User: What chemical problem does this site on acylphosphatase from the Parcubacteria group pose for an 81-residue minibinder?

Target sequence: MKMLSLKIHGNVHGVFYRHAVWEKAKELNLRGYVKNMPDKTVEVKAVGEPEILEDLLEYCRKNPGLSQVEDIEAIWDERDPQSFAKEFDDFKVLHQ

Starting binder: DAGPEVMQRRIRRNRSALMALIAEVQAETGSNEDDPEATLEFIRLMRAGVRRMRDVMSAELRRYIIEGVLDRAEREIRAAQ

The two are predicted to dock like this:
Amino acid sequence: MKMLSLKIHGNVHGVFYRHAVWEKAKELNLRGYVKNMPDKTVEVKAVGEPEILEDLLEYCRKNPGLSQVEDIEAIWDERDPQSFAKEFDDFKVLHQ
Amino acid sequence: DAGPEVMQRRIRRNRSALMALIAEVQAETGSNEDDPEATLEFIRLMRAGVRRMRDVMSAELRRYIIEGVLDRAEREIRAAQ
């Protein structure tokens, strides 16, 4: 189990990006969240198996919803994914 | 007839027109995507706008955006209410 943190740049607010990511993450049985950030980026944090997290990352690059993704900053963290997994028992859309 | 990946490529080819419509509708609805009522209004205006884009987009692409993206998003919002 690992934790993947994404910061997603582009035309990603108001274009169903969070909804599309949420649907995919639920399909993949991942725990975590997707959130619009005040700086117009989208933040994704997910915990799960590395190969499944890679599937989520590739989905996030392929302009889900009506989005146009320009760049994704991805950070892989192996420290204490169990603590994060306890906080989230499913995958959620978080609001500002 | 075509899968989601093919349709996403078609969206990319029509990106300028689609982004212009999105910006116009966002200005109308106030861009509060955390408000379900504002999002449902955004969907309604987007659906109407996409239907008027017959000179820019094929019928297949318009149907994919309406049914594959907008109608699906609306169903999820209403199911959560």

Advisor: The binder has to cover greasy side chains while satisfying the polar groups beside them. The target's loops present nonpolar V15, F16 and L66 along with backbone hydrogen-bonding groups at H13 and G14, and a neighboring helix carries R18, H19 and E23. All structures and effects here are computed, with outcomes judged by a predicted interface score, and none is confirmed by experiment. Each trial mutates the template, meaning the best binder so far.

User: The first trial is D34Q. Binder D34, in a loop, forms a salt bridge with target R18 and both packs and hydrogen bonds with target H95. What happens?

Advisor: The mutation is computed to be unfavorable, so the template stays. No reliable binding arrangement emerges. Glutamine is neutral and one carbon longer than aspartate, and the extra reach may fit poorly here.

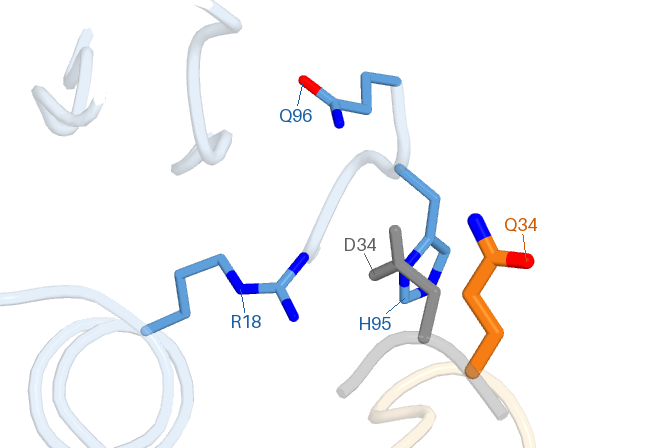
D34Q near target R18 and H95, with the old side chain gray, the new one orange and target residues blue. In every panel, a dashed line is a polar contact in that particular model; only those that persist from model to model count as bonds in the text.

User: What about A73R? This alanine in the binder's helix 4 touches target F16.

Advisor: It ranks higher and becomes the template. R73 keeps the F16 contact and also reaches target H19, while binder V69 trades target G65 for F16. Arginine's long stem probably covers surface that a methyl group cannot, leaving its charged tip near water.

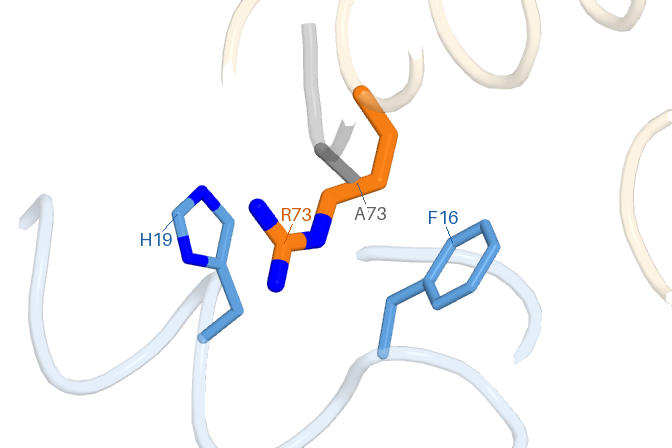
A73R with target F16 and H19.

User: And L70K? Binder L70, also in helix 4, rests against target F16.

Advisor: This is expected to hurt badly and is dropped. The complex can no longer be modelled with confidence. Position 70 may be too enclosed for a charge, which would disturb either the packing around F16 or the binder's own core.

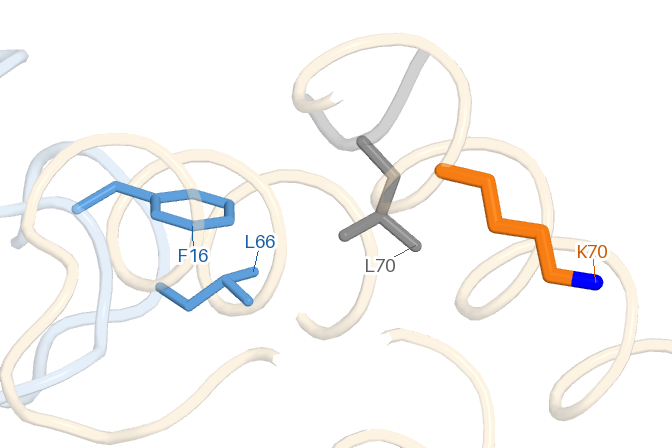
L70K, overlaid on the earlier pose, with target F16 and L66.

User: Binder I22, in helix 2, lies against target V15 and L66. How does I22A fare?

Advisor: It is far inferior by the score, and isoleucine stays. The prediction finds no dependable pose. Removing three carbons likely leaves a gap where a branched side chain had met the target's nonpolar patch.

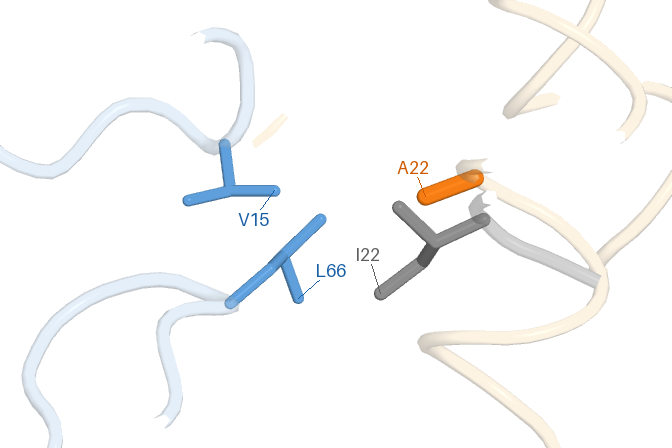
I22A with target V15 and L66.

User: E37D shortens a residue in the binder's helix 3 that has no consistent target contact. What does that do?

Advisor: The score is essentially unchanged, so the template keeps glutamate. D37 has no steady partner either, and preserving the charge away from the interface presumably alters little.

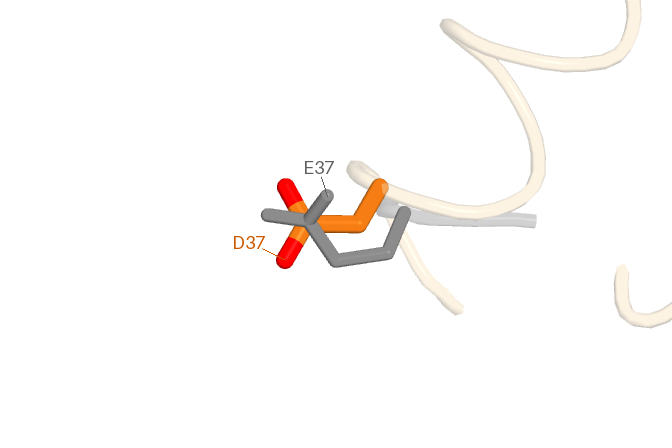
E37D, with no target residue close enough to show.

User: How about N14E? Binder N14, in helix 2, also lacks a consistent target contact.

Advisor: It ranks much higher and is carried forward. E14 makes no steady contact itself. Elsewhere, binder T39 gains a contact with target F16, binder V69 regains target G65, and binder L70 loses its firm contact with F16. These shifts do not explain so large a gain. Glutamate favors helices more than asparagine does, so it might steady the binder.

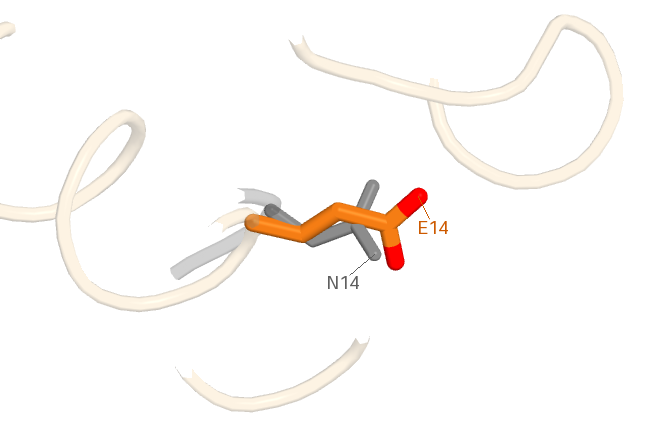
N14E, with no target residue near enough to draw.

User: The next trial combines R15E, I22T and E76K. Binder R15 grazes target N63, and binder I22 touches target V15. Binder E76 hydrogen bonds to target H19 but sits near the like-charged target E23.

Advisor: The set is computed to be strongly unfavorable and is discarded, with no trustworthy pose. A smaller, polar residue at 22 is a suspect, given I22A, but the two charge reversals could also contribute.

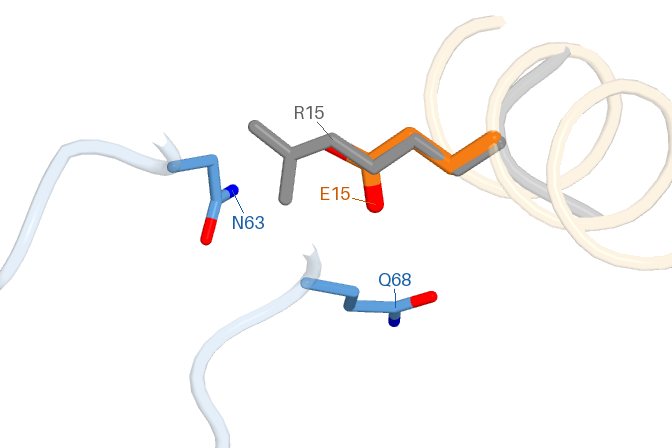
R15E, overlaid on the earlier pose, with target N63 and Q68.

User: What of S31A, F42H and L70S together? Binder S31, in a loop, has no regular partner. Binder F42, in helix 3, presses on target F16 and L66, which binder L70 now only brushes.

Advisor: They rank far lower, and none is kept. The binder's placement becomes uncertain. Two nonpolar side chains turn polar, plausibly weakening the surface that receives F16, though their effects cannot be separated.

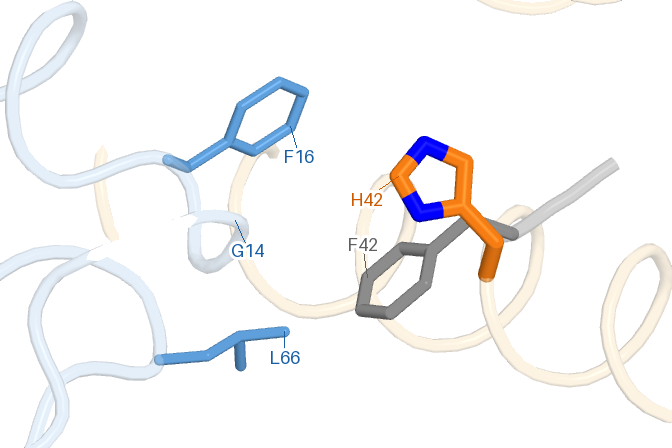
F42H with target G14, F16 and L66.

User: Binder T39, in helix 3, contacts target F16. Does T39V matter?

Advisor: It ranks about level, so threonine remains. V39 touches F16 too. The two side chains have nearly the same branched shape, which seems to count for more here than the hydroxyl.

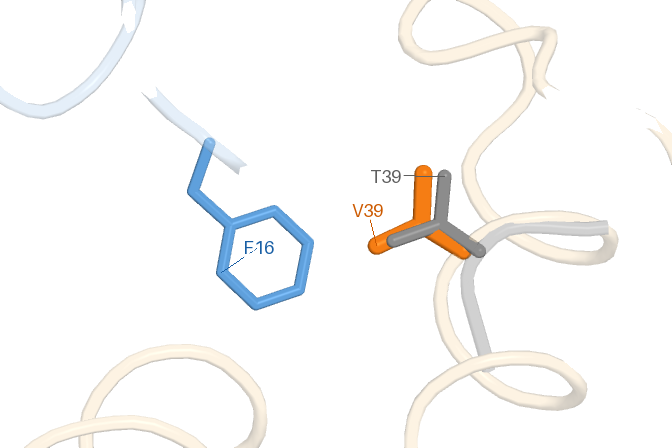
T39V with target F16.

User: Consider M19P, E33W and F42H. Binder M19, in helix 2, touches target N11 and Q68, and binder F42 touches target F16 and L66. Binder loop residue E33 lies against target G14, hydrogen bonds to the backbone of G14 and F16, and pairs with target R18.

Advisor: The combination is expected to hurt severely and is rejected. No convincing complex is predicted. Each mutation is a plausible cause: proline disrupts helices, tryptophan cannot replace a carboxylate that accepts backbone hydrogen bonds, and histidine is more polar than phenylalanine.

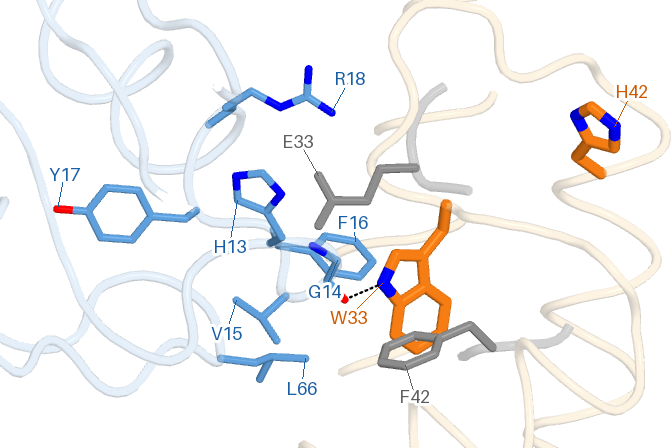
E33W and F42H with target G14, F16, R18 and L66.

User: And M19L, F42Q and I43N? Binder M19 and F42 have those same partners, while binder I43, in helix 3, sits against target F16.

Advisor: This variant is greatly inferior by the score, and the template stands. The binder adopts a different pose, with L19 on target L66 and neither Q42 nor N43 in steady contact. Two polar amides probably make a poor seat for F16, although M19L may share the blame.

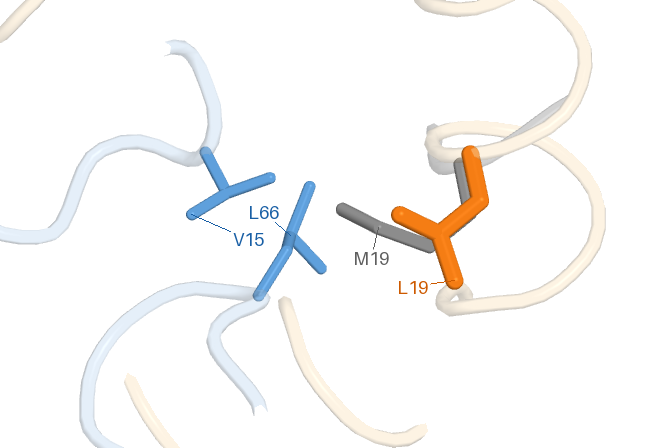
M19L with target V15 and L66, the old binder overlaid on the new pose.

User: What does M19I do alone, given binder M19's contacts with target N11 and Q68?

Advisor: It is computed to be neutral and is not adopted. I19 keeps Q68 but loses N11, while binder R15 gains a hydrogen bond to target Q68. The changes may offset each other, or the N11 contact may matter little.

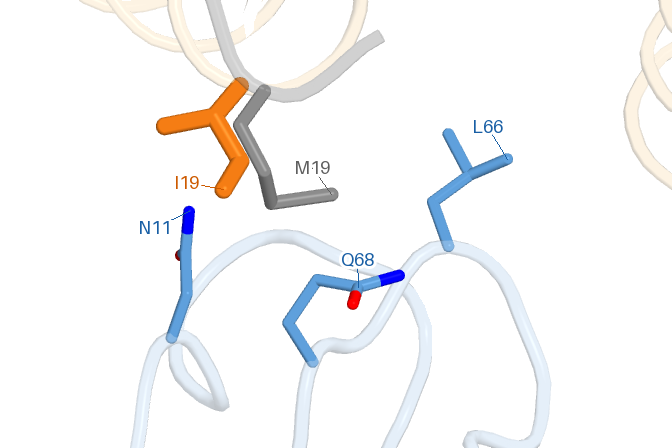
M19I with target N11, L66 and Q68.

User: Next come E33I, V69D and R73H. Binder E33 engages the target's loop backbone and R18. In helix 4, binder V69 touches target F16, G65 and L66, and binder R73 touches target F16 and H19.

Advisor: Together they rank much lower and are set aside. The prediction settles on no clear pose. A carboxylate leaves a site that suits it, another enters a greasy patch, and position 73 loses reach. Any of these could be responsible.

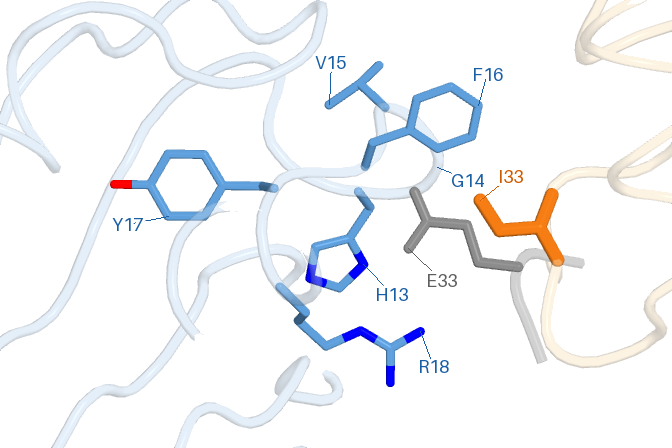
E33I, overlaid on the earlier pose, with target G14, F16 and R18.

User: What about P4L, I11S and T39V? Binder P4, in helix 1, and binder I11, in a loop, have no steady target contacts. Binder T39 touches target F16.

Advisor: The trio is superior by the score and becomes the template. L4 meets target Y59, K62 and P64, S11 has no steady partner, and V39 stays on F16. Binder M7 also gains target N63 and L66, and binder Q8 gains target K62. Leucine may help seat helix 1 on this additional surface. T39V was neutral alone, but nothing separates P4L from I11S, so the credit belongs to the set.

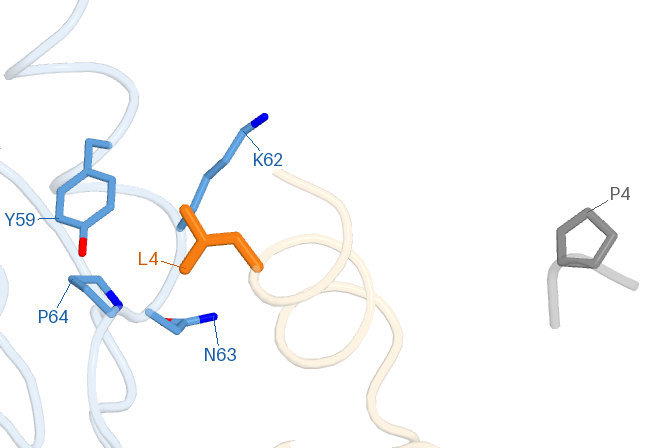
P4L with target Y59, K62 and P64, the old binder overlaid on the new pose.

User: Binder D34 still pairs with target R18 and contacts target H95. How does D34N compare?

Advisor: It is about equal by the score, so aspartate stays. N34 loses the salt bridge but keeps both the packing and the hydrogen bond with H95. Since the longer glutamine ranked lower in an earlier template, length appears more important than charge here.

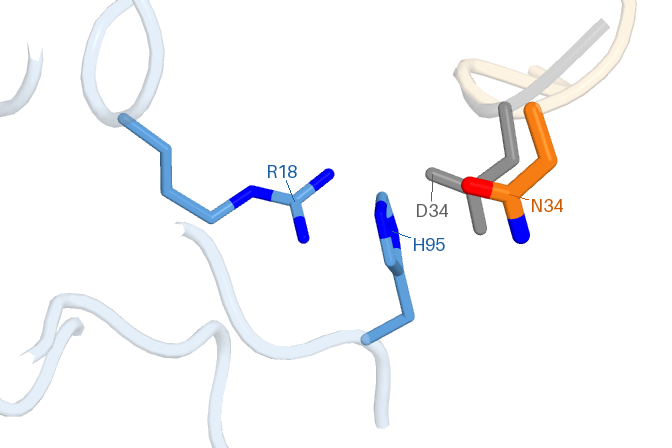
D34N with target R18 and H95.

User: And Q26E, D34V and R72M? Binder Q26, in helix 2, hydrogen bonds to the backbone of target H13 and G14. Binder D34 engages target R18 and H95, and binder R72, in helix 4, forms a salt bridge with target E23.

Advisor: The group is computed to be highly unfavorable and is not retained. No pose is well supported. Glutamate lacks glutamine's hydrogen-bond donor, and valine and methionine cannot form the old polar links. The losses may add up, but none is isolated.

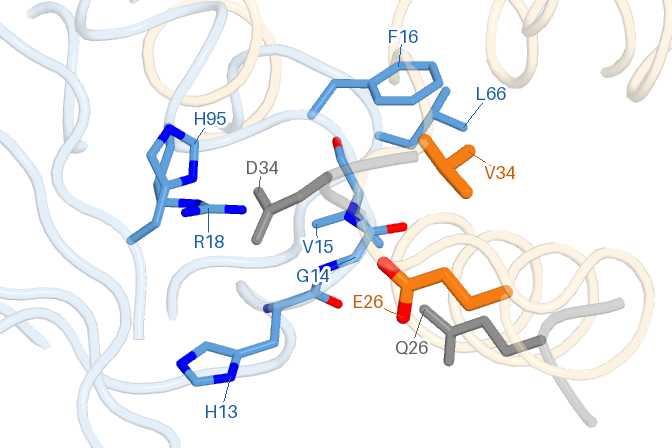
Q26E and D34V, overlaid on the earlier pose, with target H13, G14, R18 and H95.

User: What happens with F42M, where binder F42 lies against target F16 and L66?

Advisor: It is expected to hurt, so phenylalanine stays. M42 keeps F16 but loses L66. Binder M19 loses target Q68 and binder V39 loses target F16, while binder L70 and E76 gain packing on target F16 and H19, respectively. A flexible chain likely fills this space less well than a broad ring, despite being nonpolar.

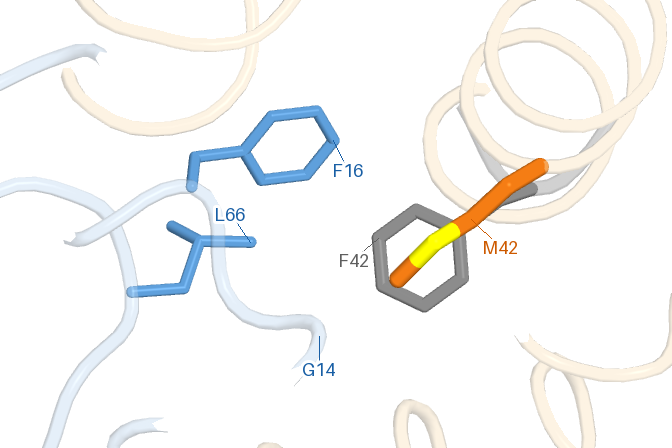
F42M with target G14, F16 and L66.

User: Which design is best overall, and what does this target want from a binder?

Advisor: The best carries P4L, I11S, N14E, T39V and A73R. It ranks far higher than the start and has a confidently predicted interface.

Final binder: DAGLEVMQRRSRRERSALMALIAEVQAETGSNEDDPEAVLEFIRLMRAGVRRMRDVMSAELRRYIIEGVLDRREREIRAAQ

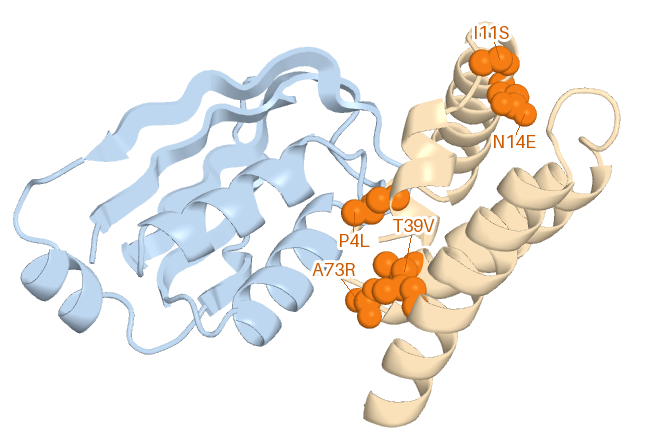
The final complex, with the target pale blue, the binder pale orange and the changed side chains as orange spheres.

The predictions favor a nonpolar center around target V15, F16 and L66. On the binder, that means a bulky aliphatic residue at 22, an aromatic ring at 42, and nonpolar residues at 43, 69 and 70, though 43 and 69 were changed only in combinations. Binder position 39 accepts threonine or valine, and 19 accepts methionine or isoleucine.

Around that center, they favor arginine at binder 73 to reach target F16 and H19, and a short polar residue at binder 34 for target H95. Binder Q26 and E33 engage the target's loop backbone, and binder E33 and R72 pair with target R18 and E23. These look worth keeping, although none was changed alone. The best design also extends the interface through binder L4, M7 and Q8 onto the target's Y59 to L66 stretch, and benefits from binder E14 without any steady contact there.

The predictions argue against shrinking binder position 22, replacing the ring at 42, lengthening 34, or putting charged or strongly polar side chains into the cluster around target F16.